Client: The site centres on a lone phenylalanine among many acidic residues. The target is a DUF6894 domain-containing protein from Hyphomicrobiales: MARYFFDVIDGETRIDTVGTECGSPEEARAEAIVTAGEMVRDALRHFRESSEWQMIVRDEERRPFLNLRFSAEPALP

My starting nanobody, numbered sequentially along its chain, is: DVQLVESGGGLVQPGGSLRLSCAASESIVSFIYIAWYRQGPGEQRELVAVIRITNKTYYADSVKGRFTISRDNAKNMVYLLMSNLRPEDTAVYYCNRDDSDPWGQGTQVTVSS

In silico complex, binder last:
């Protein structure tokens, strides 16, 4: 078991100071992907012409383990 | 600013049950987690329970098996169901999403005969 932290950047930065225990790096990756999906789905109600959403998953030493990025940009004519 | 408002506290006898509510001013799926904390007289605030957006939970050892945290995304509510209450559970209970955010007024729970 190791603790992973899920920092979110969506116009402001929110640091996960609590983290959660995962039994493997694969579980931490799954937790990150599910978390991002739920948060981005809700954020779609507030998306405008250009939007970016990022999550940085960090290990117990705060080293980046996984970087997730979602963006939406208007198509240029 | 997001506001979190605690309610549901009261006076209860040992062995009783109580459900606390945490009402959010915006969608709770915009937070990775919401947590309950408590502070007894002359004590430091301690983490009691956490619920993450994925419904993964954590409980302090002192409350495991007696407290249940849950969430209702449609109502923007997080709940703490407290069962088999003991005098040492007497405290002001707070919900918060980040310990750097301002704390609310909390809700008083008193367990006494």
């Amino acid at each position: 078991m190791a603790r992973y932290f899920f920092d979110v950047i969506d116009g402001e930065t929110r640091i996960d100071t609590v983290g959660t225990e995962c039994g493997s790096p694969e579980e931490a990756r799954a937790e990150a992907i599910v978390t991002a999906g739920e948060m981005v789905r809700d954020a779609l109600r507030h998306f405008r012409e250009s939007s970016e959403w990022q999550m940085i998953v960090r290990d117990e030493e705060r080293r980046p383990f996984l970087n997730l990025r979602f963006s939406a940009e208007p198509a240029l004519p | 600013d997001v506001q979190l408002v605690e309610s549901g506290g009261g006076l209860v006898q040992p062995g009783g049950s109580l459900r606390l509510s945490c009402a959010a001013s915006e969608s709770i799926v915009s937070f990775i987690y919401i947590a309950w904390y408590r502070q007894g007289p002359g004590e430091q605030r301690e983490l009691v329970a956490v619920i993450r957006i994925t419904n993964k939970t954590y409980y302090a050892d002192s409350v495991k098996g007696r407290f249940t945290i849950s969430r209702d995304n449609a109502k923007n509510m997080v709940y703490l169901l407290m069962s088999n209450l003991r005098p040492e559970d007497t405290a002001v209970y707070y919900c918060n999403r980040d310990d750097s955010d301002p704390w609310g007024q909390g809700t008083q729970v008193t367990v006494s005969s």

Consultant: That phenylalanine is target F6, on a strand; the site also includes a loop and a helix. Every structure and binding outcome here is a computed prediction, not an assay result.

Client: I only have budget for mutants that improve binding. Binder R52 packs against target F6 and T20 and forms salt bridges with D16 and E31; binder I53 rests on the helix at T35, E38 and M39. Does R52->S with I53->Y qualify?

Consultant: It doesn't; predicted binding drops sharply. No reliable pose emerges. Lost charge pairing or tyrosine's bulk could be responsible.

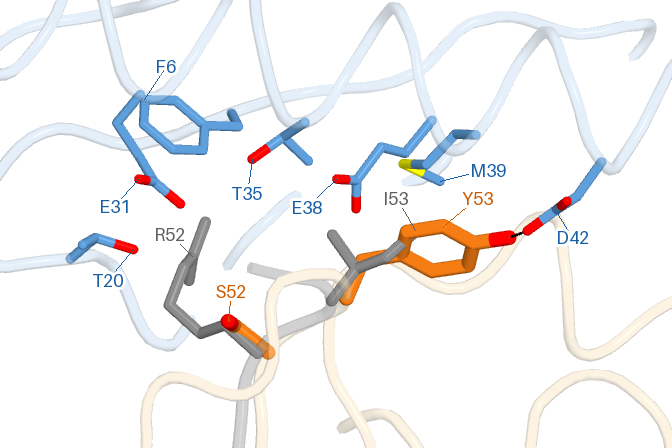
R52->S and I53->Y near target F6, E31, T35 and M39, with old side chains gray, new ones orange and target residues blue. Each close-up shows one of several predicted models, with close polar atoms joined by dashes; only those that persist from model to model count as bonds in the text.

Client: In CDR1, S30 only grazes target M39 and D42. Is S30->Y an improvement when paired with R52->E, at that salt-bridging arginine?

Consultant: No, a large predicted regression, with no dependable pose. Glutamate probably repels target D16 and E31, though the tyrosine may contribute.

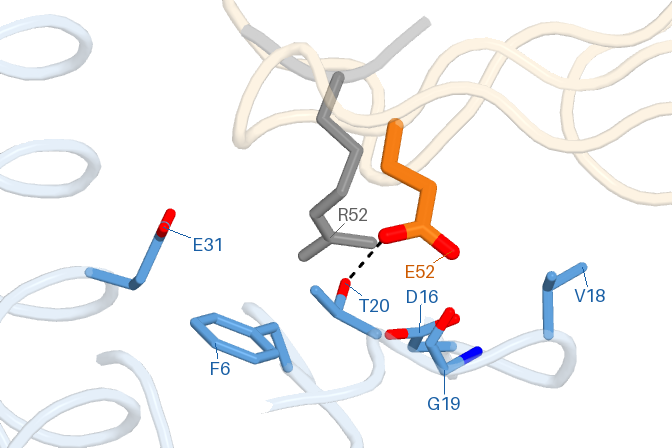
R52->E near target D16, T20 and E31.

Client: V29 packs against target D42, and I53 against the helix. True or false: V29->S with I53->V would favor binding.

Consultant: True, as modelled, and this becomes the working design. S29 still meets target D42 and V53 keeps T35 and E38, although binder R52 loses F6 and its E31 salt bridge. Smaller side chains may sit more easily against the helix, but neither mutation earns credit alone.

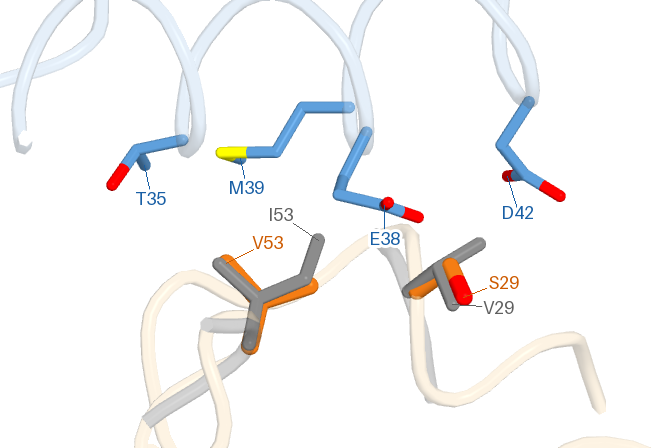
V29->S and I53->V near target T35, E38, M39 and D42.

Client: Y33 lies against target loop residues D16 and V18, while S30 hardly touches anything. Does S30->R with Y33->E merit my budget?

Consultant: It doesn't; predicted binding goes down. R30 gains a salt bridge to target D10 and a backbone hydrogen bond to R14, but brings its positive charge near R14. E33 keeps V18 yet approaches acidic D16. Those repulsions may outweigh the gains.

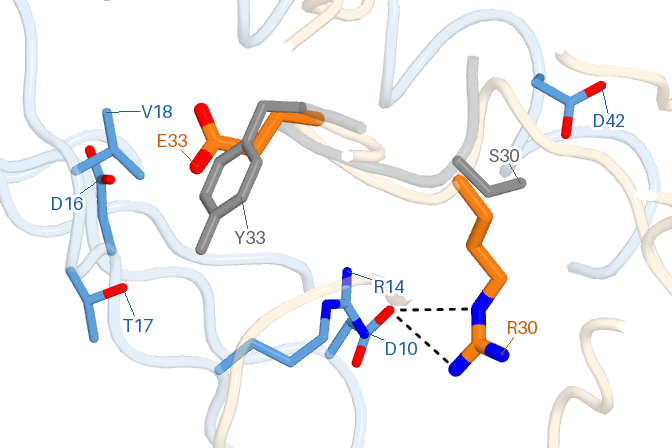
S30->R and Y33->E near target D10, R14, D16 and V18.

Client: I32 nestles against target F6 and M39. Does I32->Y improve binding?

Consultant: No, it is predicted to be much worse, and the pose becomes uncertain. An aromatic ring is probably too large for this hydrophobic spot.

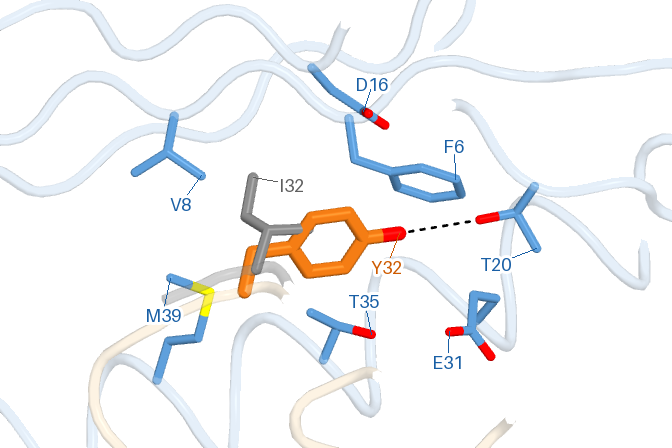
I32->Y near target F6, V8, T35 and M39.

Client: S27 hydrogen-bonds to target D42. True or false: S27->D would favor binding.

Consultant: False; the prediction disfavors it. The hydrogen bond gives way to neighbouring negative charges, which likely repel.

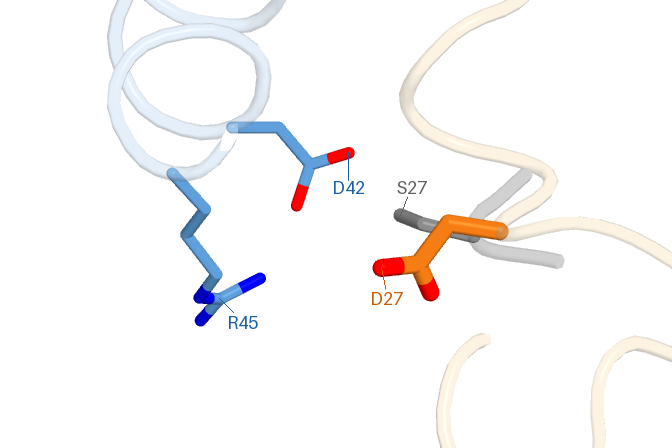
S27->D near target D42 and R45.

Client: S29 contacts target D42, which S30 just brushes. Does S29->L with S30->H qualify for funding?

Consultant: It doesn't; computed binding is flat. L29 keeps the D42 contact, while H30 hydrogen-bonds to D42 and, through its backbone, to target R14. These contacts don't explain the lack of gain.

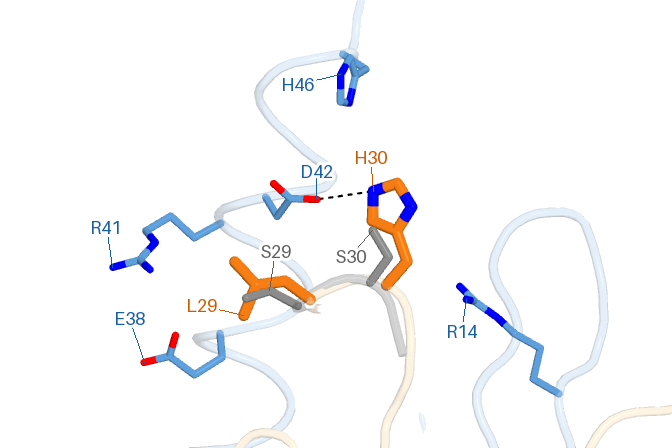
S29->L and S30->H near target R14 and D42.

Client: Is S27->Y with I32->V an improvement? They replace the hydrogen bond to target D42 and the side chain against F6 and M39.

Consultant: No; predicted binding is neither better nor worse. Y27 reaches target H46, and V32 trades F6 for T35. Binder S29 takes over the D42 hydrogen bond, perhaps compensating.

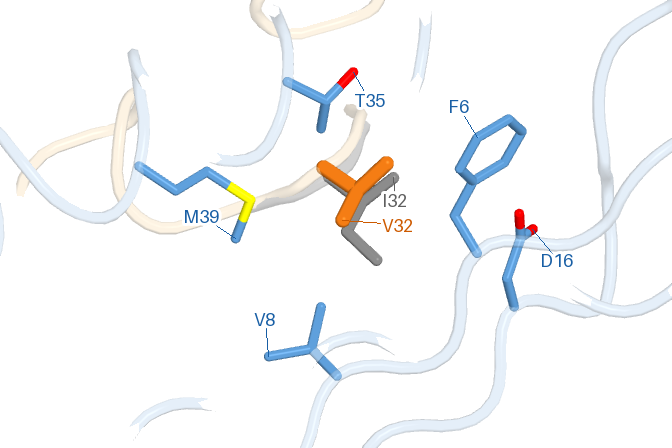
I32->V near target F6, T35 and M39.

Client: S27 and S29 both touch target D42. True or false: S27->L with S29->I would favor binding.

Consultant: False; modelled binding is far worse, without a trustworthy pose. Neither new side chain can hydrogen-bond to that aspartate, which may be the problem.

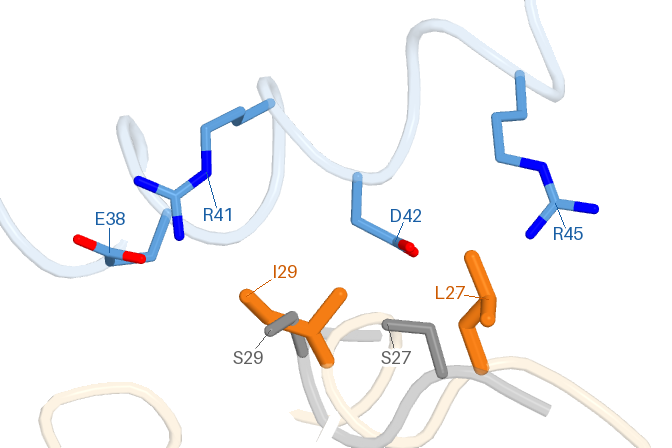
S27->L and S29->I near target E38, R41, D42 and R45.

Client: In CDR2, T54 hydrogen-bonds to target E31 and packs against V34 and T35. Is T54->K worth paying for?

Consultant: It isn't; expected binding falls. Lysine forms a salt bridge with E31 but loses T35, and binder V53 loses target E38. The long side chain may disturb the fit along the helix.

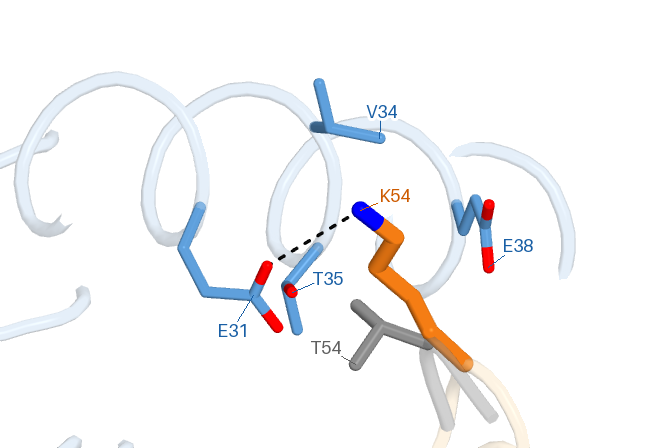
T54->K near target E31, V34, T35 and E38.

Client: S29 sits on target D42, and D98 in CDR3 skims target I15. Does S29->I with D98->W improve binding?

Consultant: No, a large predicted regression. I29 still touches D42 and W98 packs against target R14, but binder R52 loses its D16 salt bridge. The Y27/V32 mutant loses it too without harm, so the contacts leave the drop unexplained.

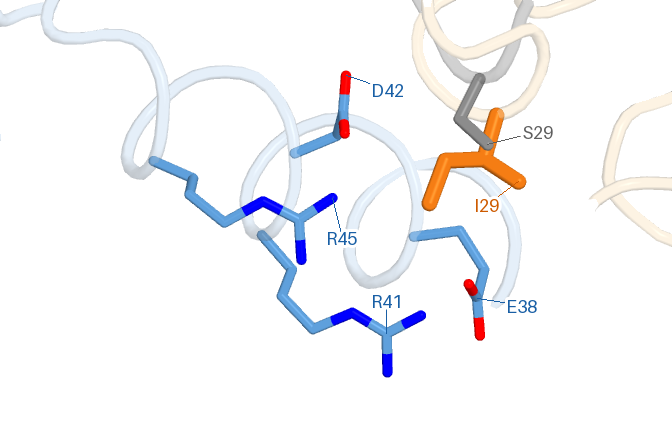
S29->I near target E38, R41 and D42.

Client: Binder F31 makes only slight contact with target M39. True or false: F31->Y would favor binding.

Consultant: False; predicted binding is essentially unaffected. Tyrosine merely grazes target R14 and M39, so this position seems peripheral.

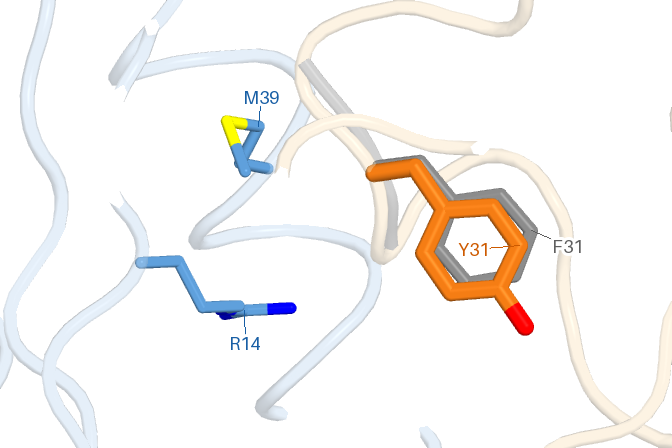
F31->Y near target R14 and M39.

Client: Does I32->L, at the contact with target F6 and M39, qualify for my budget?

Consultant: It qualifies; predicted binding goes up, making this the working design. Leucine keeps both contacts and adds target D16. It has isoleucine's size but branches farther out, which probably fits better.

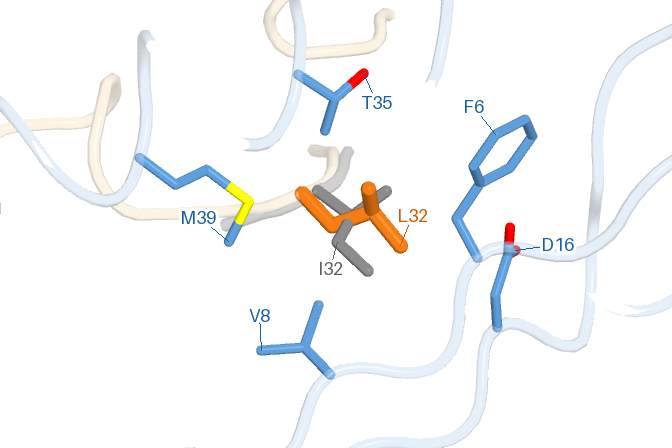
I32->L near target F6, D16 and M39.

Client: T54 touches target E31, V34 and T35, whereas N55, T57 and S100 have no consistent contact. Are T54->S, N55->G, T57->I and S100->R together an improvement?

Consultant: Yes, a predicted improvement, and all four join the working design. S54 keeps the E31 hydrogen bond, R100 packs against target I15, and G55 and I57 make no lasting contact. Binder R52 regains its E31 salt bridge and V53 regains target M39. The loop may settle closer, but no single mutation can be credited.

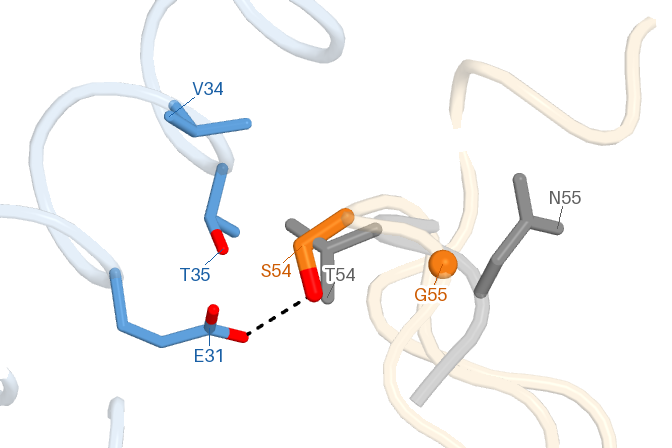
T54->S and N55->G near target E31, V34 and T35.

Client: L32 contacts target F6, D16 and M39. K56 touches target T20, hydrogen-bonds to the E21 backbone and pairs with E27. True or false: L32->F with K56->Y would favor binding.

Consultant: False; the prediction is much worse, with no convincing pose. Ring crowding at 32 and the lost lysine charge are both plausible causes.

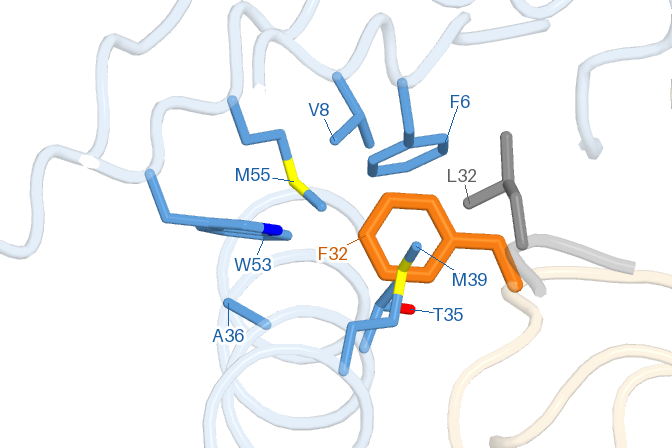
L32->F, laid onto the earlier design's pose, near target F6, V8, T35 and M39.

Client: S29 meets target D42, L32 the F6 patch, Y33 target V18, and R100 target I15. Do S29->T, L32->F, Y33->F and R100->H together justify the expense?

Consultant: They don't; computed binding falls steeply and no pose is reliable. Blame can't be apportioned, but an aromatic at 32 is again a suspect.

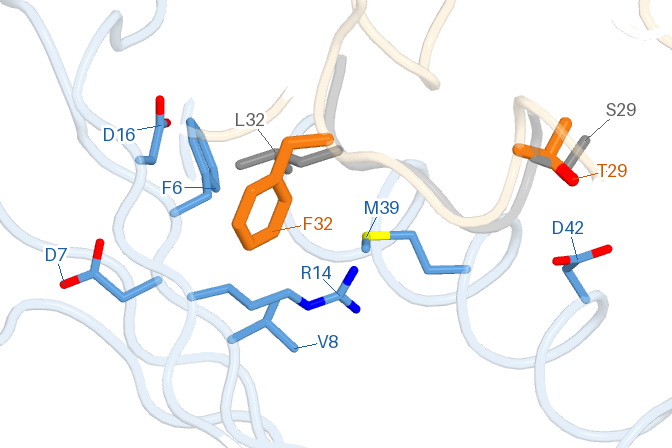
L32->F and S29->T near target F6, D16, M39 and D42.

Client: Y58 has no persistent target contact. Does Y58->N improve binding?

Consultant: No; predicted binding stays about level. Asparagine hydrogen-bonds to target T20, perhaps too exposed a bond to matter, so Y58 stays.

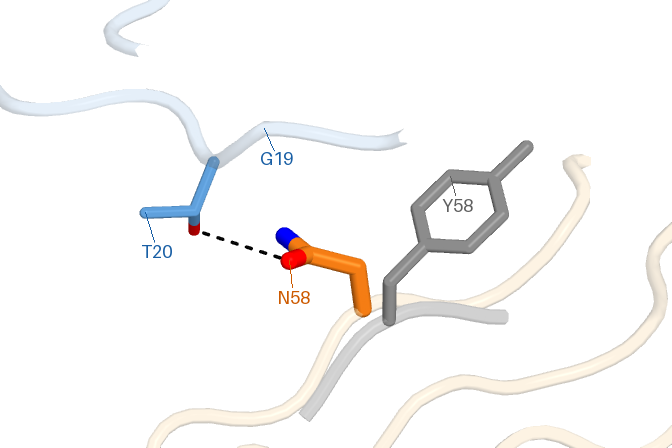
Y58->N near target G19 and T20.

Client: Which design comes out best?

Consultant: The one carrying V29->S, I32->L, I53->V, T54->S, N55->G, T57->I and S100->R. It is predicted to bind far better than the start, with a confidently modelled interface: DVQLVESGGGLVQPGGSLRLSCAASESISSFLYIAWYRQGPGEQRELVAVIRVSGKIYYADSVKGRFTISRDNAKNMVYLLMSNLRPEDTAVYYCNRDDRDPWGQGTQVTVSS

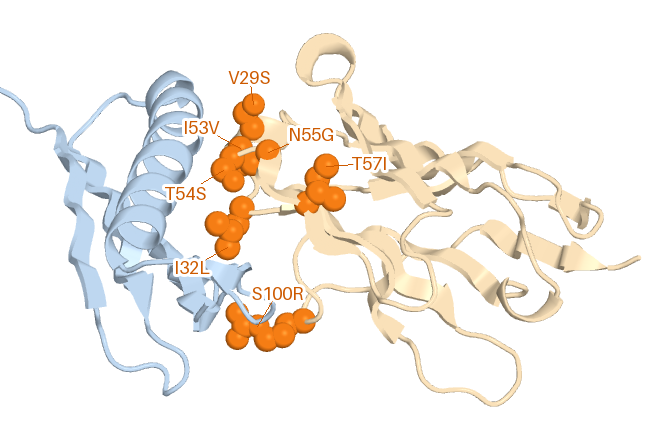
The final complex, target pale blue and binder pale orange, with side chains that differ from the start as orange spheres.

Client: What does this target want from a binder?

Consultant: The predictions favor aliphatic side chains at the centre: leucine at binder 32 against target F6 and M39, and valine at 53 on the helix. Around them, they favor positive charges, with binder R52 pairing with target D16 and E31, and binder K56 with target E27. Small hydroxyl residues suit binder 27 and 29 beside target D42, and 54 beside target E31. Binder Y33 and R100 cover the target loop at V18 and I15.

The predictions argue against aromatics at binder 32, lysine at 54 and acids facing the target's acids. Isoleucine at 29 is suspect too, though it only appears alongside other mutations. An extra hydrogen bond or salt bridge alone is no assurance of better predicted binding.